# Fitting a minibinder to Escherichia EspL

This site on EspL, a type III secretion effector from Escherichia, mixes oily and charged chemistry. A binder must cover phenylalanines, leucines and isoleucines while accommodating the arginine and glutamate beside them. The starting design is a helical minibinder of 69 residues. All structures and binding effects described here are computed, and none has been measured.

Target sequence: MMVHQDYFLRIKMEILIRFSLFFDSLIMLDISKDFIEELLTAKHYDFTGLSLAISHRHDHVVKLYGKLFKKLDTSPYKMSIILALAIDCERNNANIIIDSEYKSNKAVKEYVEILKEFNICPEKVAEYLSEFSGKHFLDVYNYYSN

Starting binder: MSLIEEIKQKKDFEGLLAYLMLEVLIKVKDEKLREVFKKQYREIFKDFMGYTDEEIDELFKEADEINKQ

This is the structural model for those sequences.
């Protein structure tokens, strides 16, 4: 089990690097919207792709999620779920929005920029989170919105 | 049921990622770009998902057959 955990952690880093090429393919091609949106909500060991991008400070990958939402014309409802899942992963640095270091994390800034670009109500995102996580999310949102 | 259709049914993170990579290979027509994608996707299938080269060859062959339709 320990060997499998280390192997998966290494692969997660490699996948983050390769996501930009894969996302470019998805943006450029007429790929199934429903399957892409299901991938964006799917968890792997309590991570989503967006949560990994934020936790590893890959702001350019987070920006690609915004481009993907635009291409897919993702509904505000589903977008709110995907955005909430990205910060609700308790067992890893995916909870970086709660982390006191969020003010220096460009990926958190890009995440907030997605909310602003699509006029996503931050309170709707917070409704999918625990009370604790929701309060910290709103603090982070307000910091980057003032 | 085909190999790709079987993967399409899984709906977990690995299955969704695998299916979408294969759908890219099904739809891309530029042969040079297809070879670039196949090389990169093989690394993900092996390193992330634990597929063997033989299993990947079968998947890519099926995607190629669909691409030609």
């Amino acid at each position: 089990m320990m060997v499998h955990q280390d192997y998966f952690l290494r692969i997660k880093m490699e996948i983050l690097i390769r996501f930009s090429l894969f996302f470019d393919s998805l943006i450029m091609l007429d790929i199934s919207k429903d399957f892409i949106e299901e991938l964006l909500t799917a968890k792997h060991y309590d991570f989503t792709g967006l949560s990994l991008a934020i936790s590893h400070r890959h702001d350019h990958v987070v920006k690609l999620y915004g481009k993907l939402f635009k291409k897919l014309d993702t509904s505000p409802y589903k977008m709110s779920i995907i955005l909430a899942l990205a910060i609700d992963c308790e067992r890893n640095n995916a909870n970086i929005i709660i982390d006191s270091e969020y003010k220096s994390n460009k990926a958190v800034k890009e995440y907030v920029e997605i909310l602003k670009e699509f006029n996503i109500c931050p309170e709707k995102v917070a409704e999918y989170l625990s009370e604790f996580s929701g309060k910290h999310f709103l603090d982070v949102y307000n910091y980057y919105s003032n | 049921m085909s190999l790709i259709e079987e993967i399409k049914q899984k709906k977990d993170f690995e299955g969704l990622l695998a299916y979408l990579m294969l759908e890219v290979l099904i739809k891309v027509k530029d042969e040079k770009l297809r070879e670039v994608f196949k090389k990169q996707y093989r690394e993900i299938f092996k390193d992330f998902m634990g597929y063997t080269d033989e299993e990947i060859d079968e998947l890519f062959k099926e995607a190629d057959e669909i691409n030609k339709q």

Edits always refer to the binder, and each design is compared with the best design so far.

## The outer surface and helix 2

Q: What does E55Q do in helix 4?

A: It is predicted to be harmless, with no gain either. Neither glutamate nor glutamine holds a steady contact with the target, which probably explains why removing this charge matters so little. The edit is not kept.

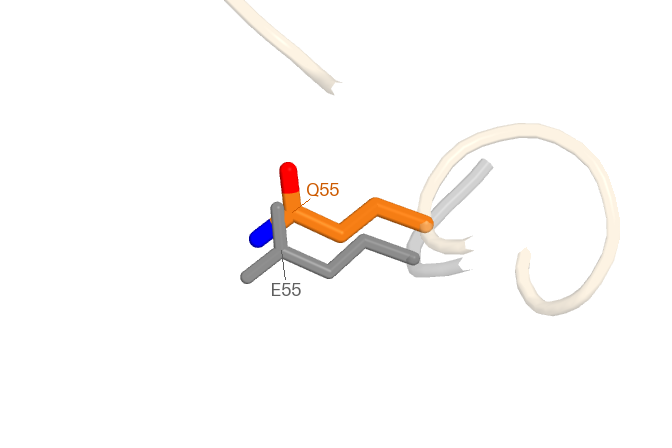
E55Q has no target residue near enough to draw; close-ups show the old side chain in gray, the new one in orange and target residues in blue. These views use one predicted model apiece and draw its polar contacts as dashes; the text follows the consensus of the predictions, so the two can differ.

Q: How does L16Y+L17I fare in helix 2?

A: The modelled interface deteriorates sharply, and the pair is dropped. Binder L16 lies against target F35, E38 and L39, while L17 touches target F22 and L39. The variant has no reliable docking position. A bulky phenol next to a differently branched side chain may spoil the fit, but this design cannot separate their effects.

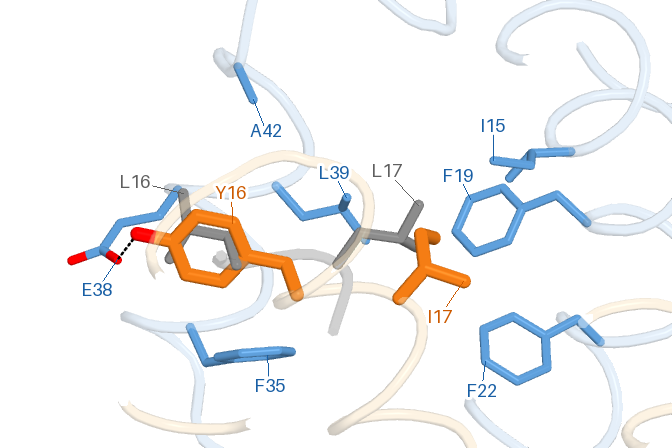
L16Y+L17I with target I15, F19, F22, F35, E38, L39 and A42.

Q: What about L16I alone?

A: It is predicted to be very harmful and is discarded. The binder can no longer be placed with confidence. Isoleucine matches leucine in size and oiliness but branches closer to the backbone, suggesting that shape matters where position 16 meets target F35, E38 and L39.

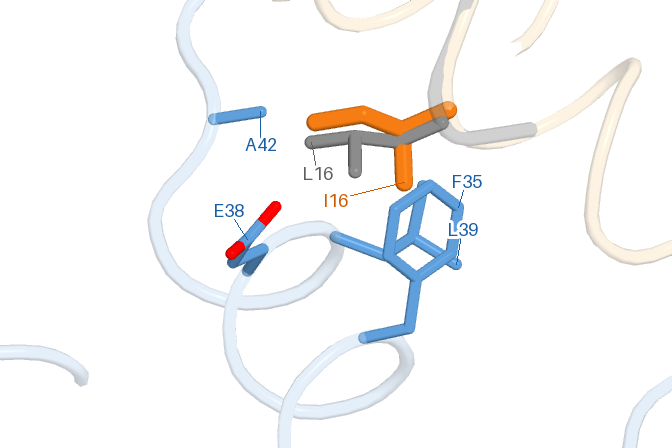
L16I with target F35, E38, L39 and A42.

Q: What follows from Y19I, one turn along the helix?

A: A large deterioration of the modelled interface, so tyrosine stays. Binder Y19 rests against target F35, whereas the variant's position on the target is uncertain. Isoleucine probably lacks the reach and flat face that tyrosine offers this ring.

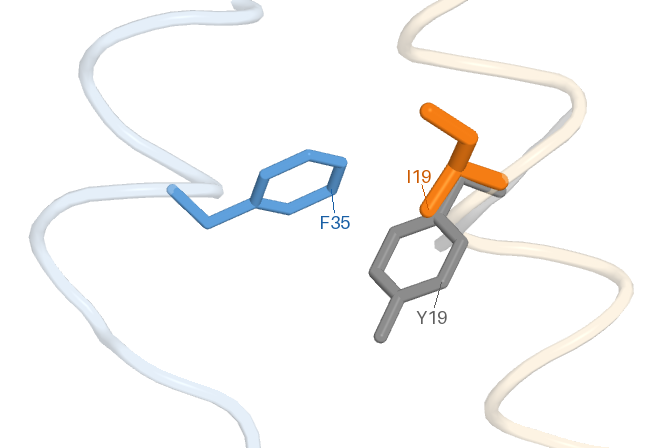
Y19I with target F35.

Q: How does K11Y+Y19W compare?

A: The pair is predicted to be strongly harmful and is not kept. Binder K11, in the loop before helix 2, forms a salt bridge with target E38 that tyrosine cannot make. Tryptophan preserves an aromatic ring at position 19 but may be too large beside target F35. No dependable pose emerges, and either edit could be responsible.

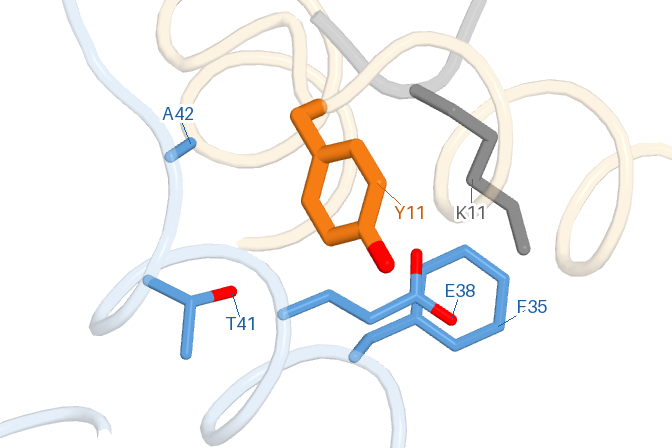
K11Y, overlaid on the earlier design's pose, with target F35, E38, T41 and A42.

## Helix 3 and its neighbours

Q: What happens with L17F+E43Q, spanning helices 2 and 3?

A: The modelled interface deteriorates badly, and both edits are dropped. Phenylalanine adds bulk where binder L17 meets target F22 and L39, and glutamine removes the charge behind E43's salt bridge to target R18. With two edits and no trustworthy placement, crowding and lost charge remain only possible causes.

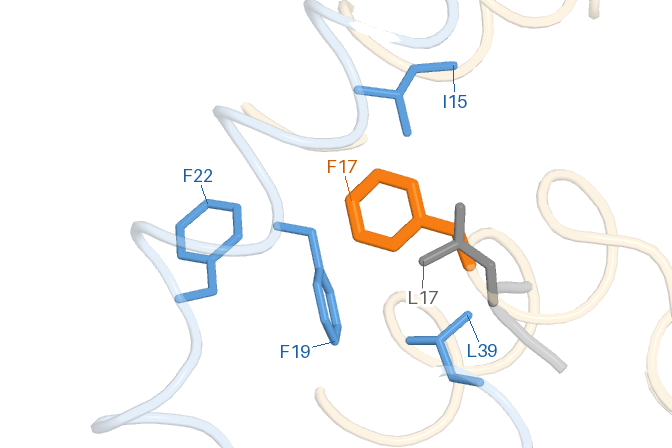
L17F with target I15, F19, F22 and L39.

Q: What does F37L+Q40E do in helix 3?

A: The modelled interface improves, making this the best design so far. Binder F37 touches target L21 and S25; the smaller L37 retains only L21. Q40 merely grazes target R18 and L21, whereas E40 settles against both and forms a salt bridge with R18. Meanwhile binder E43 loses its own bridge to R18, and V24 gains contact with target I31.

The arginine thus changes partners. Glutamate at 40 may be better placed, or leucine may ease the fit, but neither edit is tested alone. Both are carried forward.

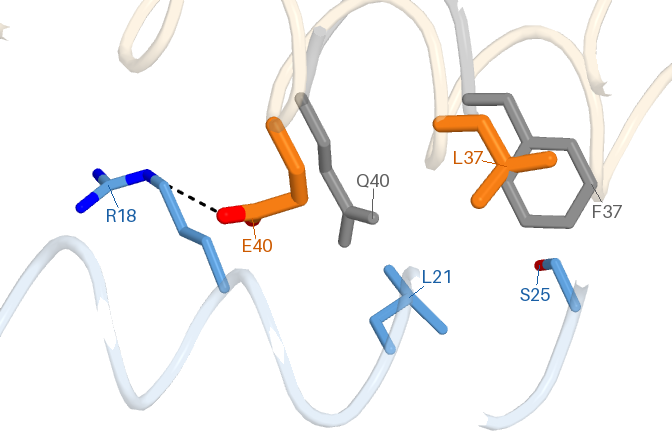
F37L+Q40E with target R18, L21 and S25.

Q: On that background, what comes of L37M+Y41L?

A: These edits are predicted to be very harmful together and are set aside. Binder L37 touches target L21, and Y41 lies against target F22. The variant has no convincing binding position. Losing an aromatic neighbour for F22 could explain this, as could the more flexible methionine.

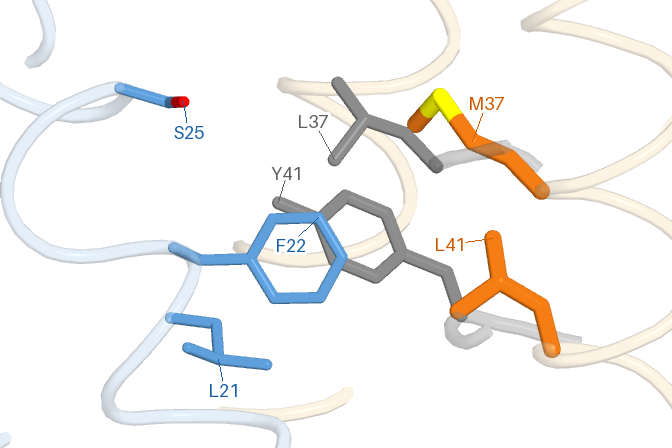
L37M+Y41L with target L21, F22 and S25.

## The middle of helix 2

Q: What is the effect of L17N?

A: The modelled interface deteriorates severely, so leucine remains. Binder L17 now sits among target F19, F22 and L39, and with asparagine the complex cannot be modelled confidently. An amide needs hydrogen-bond partners that these oily side chains cannot supply. Isoleucine and phenylalanine also appeared in poorer designs, although with other edits, so shape may matter here as well as oiliness.

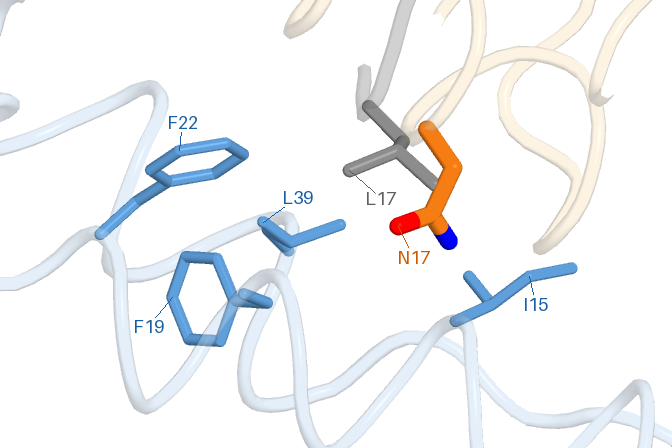
L17N with target I15, F19, F22 and L39.

Q: How does L16I behave with L37 and E40 in place?

A: It is again predicted to be very harmful and is rejected. This time the contacts can be read: I16 keeps target E38 and L39 but loses F35. Binder K11 also loses its bridge to target E38, V24 leaves target I31, and E40 lies less closely against target R18, although F48 gains target K12. A small change of shape appears to unsettle much of the interface.

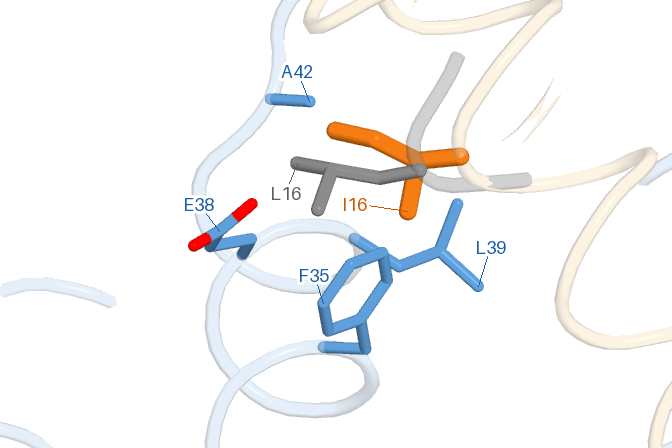
L16I with target F35, E38, L39 and A42.

Q: And L16D+E40D?

A: The modelled interface deteriorates greatly, with no reliable pose, and neither edit is kept. Aspartate at 16 would put a negative charge beside target E38 and the oily F35 and L39. At 40 it preserves the charge but shortens the reach toward target R18. The first seems the more serious mismatch, though the pair cannot prove it.

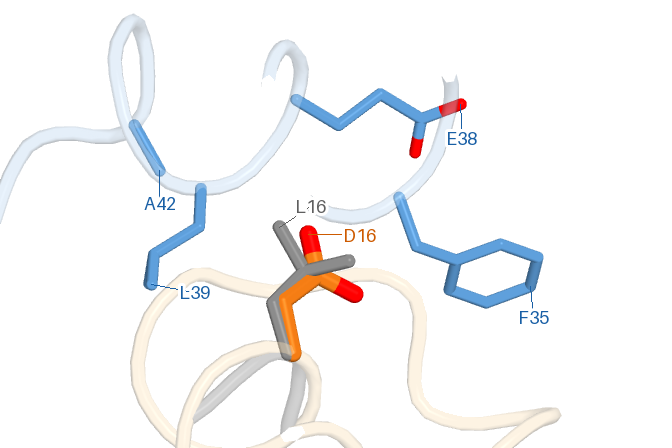
L16D, overlaid on the earlier design's pose, with target F35, E38, L39 and A42.

## The edges of the patch

Q: What does V28M do in the loop after helix 2?

A: It is predicted to be helpful and is carried forward in the best design so far. Valine touches target L29, while methionine keeps that contact and also reaches the target's own M28. The longer, flexible side chain probably covers more oily surface. Elsewhere binder F48 gains target K12, while K27 loses target I31 and E43 loses target R18.

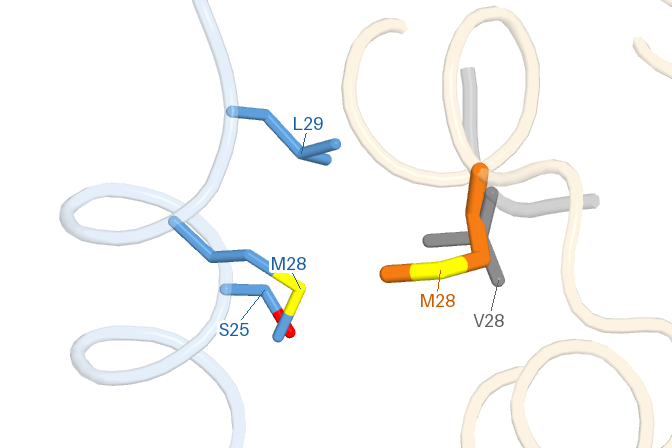
Binder V28M with target S25, M28 and L29.

Q: What about I44L in helix 3?

A: The modelled interface is about as good as before, and I44 stays. Isoleucine touches target I15 and F19, whereas leucine touches R18 instead. Binder E40 gains target L21, E43 regains target R18, and F48 trades target K12 for Y7. These gains and losses seem to balance.

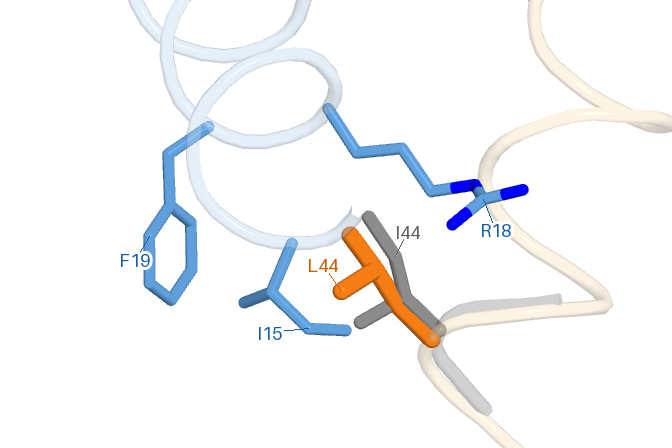
I44L with target I15, R18 and F19.

## Around target F35

Q: With binder M28 present, how does L16I fare?

A: Once more the modelled interface deteriorates sharply, and the edit is dropped. I16 retains target E38 and L39 but loses F35. Binder F13 loses target K43 and V24 loses target I31, while K27 draws closer to target D30. The extra reach at position 28 does not appear to offset the changed shape at 16.

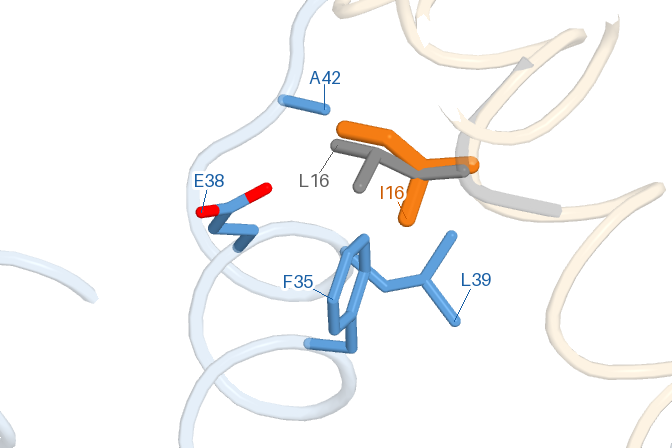
L16I with target F35, E38, L39 and A42.

Q: What results from K8R+K11G, in helix 1 and the following loop?

A: The combination is predicted to be highly harmful and is not adopted. Binder R8 touches target F35 just as K8 does. K11, however, both touches F35 and bridges to target E38, while glycine only grazes E38. Binder L16 also loses target F35, and E23 loses target I31. Removing lysine's long, charged side chain at 11 is the likelier cause, but it is not isolated.

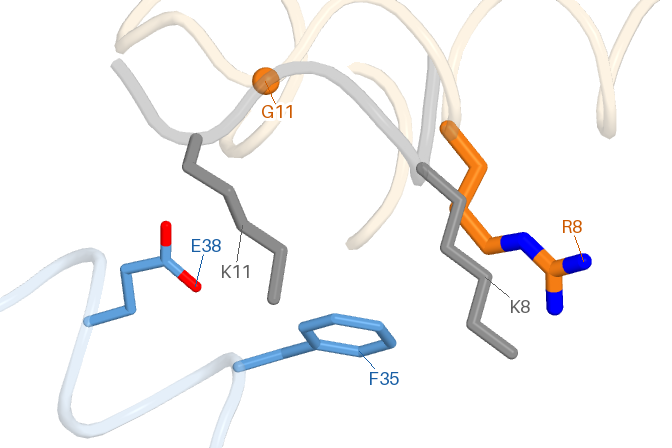
K8R+K11G with target F35 and E38.

Q: What does L16I+V36K do across helices 2 and 3?

A: The modelled interface deteriorates by a wide margin, so both edits are discarded. Binder K36 makes fuller contact with target L21 than V36 does, and I16 here retains target F35, E38 and L39. Only binder F13's contact with target K43 disappears, so the contacts do not explain the size of the drop. L16I is the natural suspect, being predicted to be harmful alone, but losing F35 may not be its whole problem.

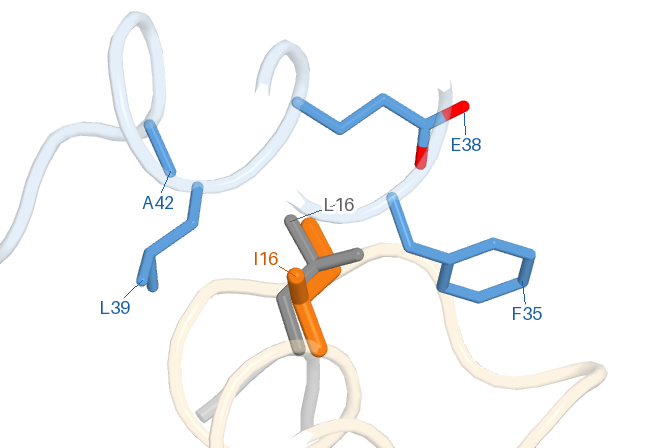
L16I with target F35, E38, L39 and A42.

## What this site asks of a binder

The best design overall carries F37L+Q40E+V28M. Its interface is confidently modelled and is predicted to be far better than the starting one.

Final binder: MSLIEEIKQKKDFEGLLAYLMLEVLIKMKDEKLREVLKKEYREIFKDFMGYTDEEIDELFKEADEINKQ

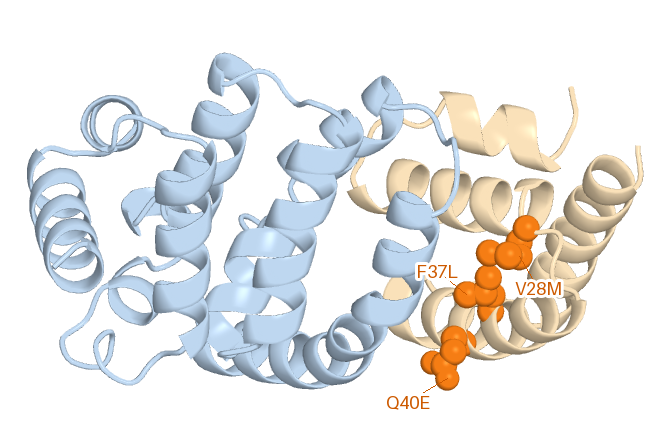
The whole final complex, with the target in pale blue, the binder in pale orange and side chains that differ from the start as orange spheres.

The predictions favor a closely fitted, oily face on helix 2. Binder L16 and L17 cover target F19, F22, F35 and L39 between them, and Y19 supplies an aromatic neighbour for F35. Binder F13, L20, M21 and V24 extend this face, although they are never edited.

At the edges, the predictions favor a long nonpolar side chain at binder position 28, reaching target M28 and L29. Binder L37 and E40 are favored as a pair near target L21 and R18, though E40's salt bridge is not a steady feature of the final model. Keeping binder K11 opposite target E38 and Y41 against target F22 looks prudent, on the evidence of paired edits only. Position 44 accepts isoleucine or leucine, and position 55 accepts glutamate or glutamine.

The predictions argue most clearly against isoleucine at binder positions 16 and 19 and a polar amide at 17. Added bulk at these positions, or charge at 16, is also suspect. In the middle of this patch, even a swap between equally oily side chains can carry a large predicted cost.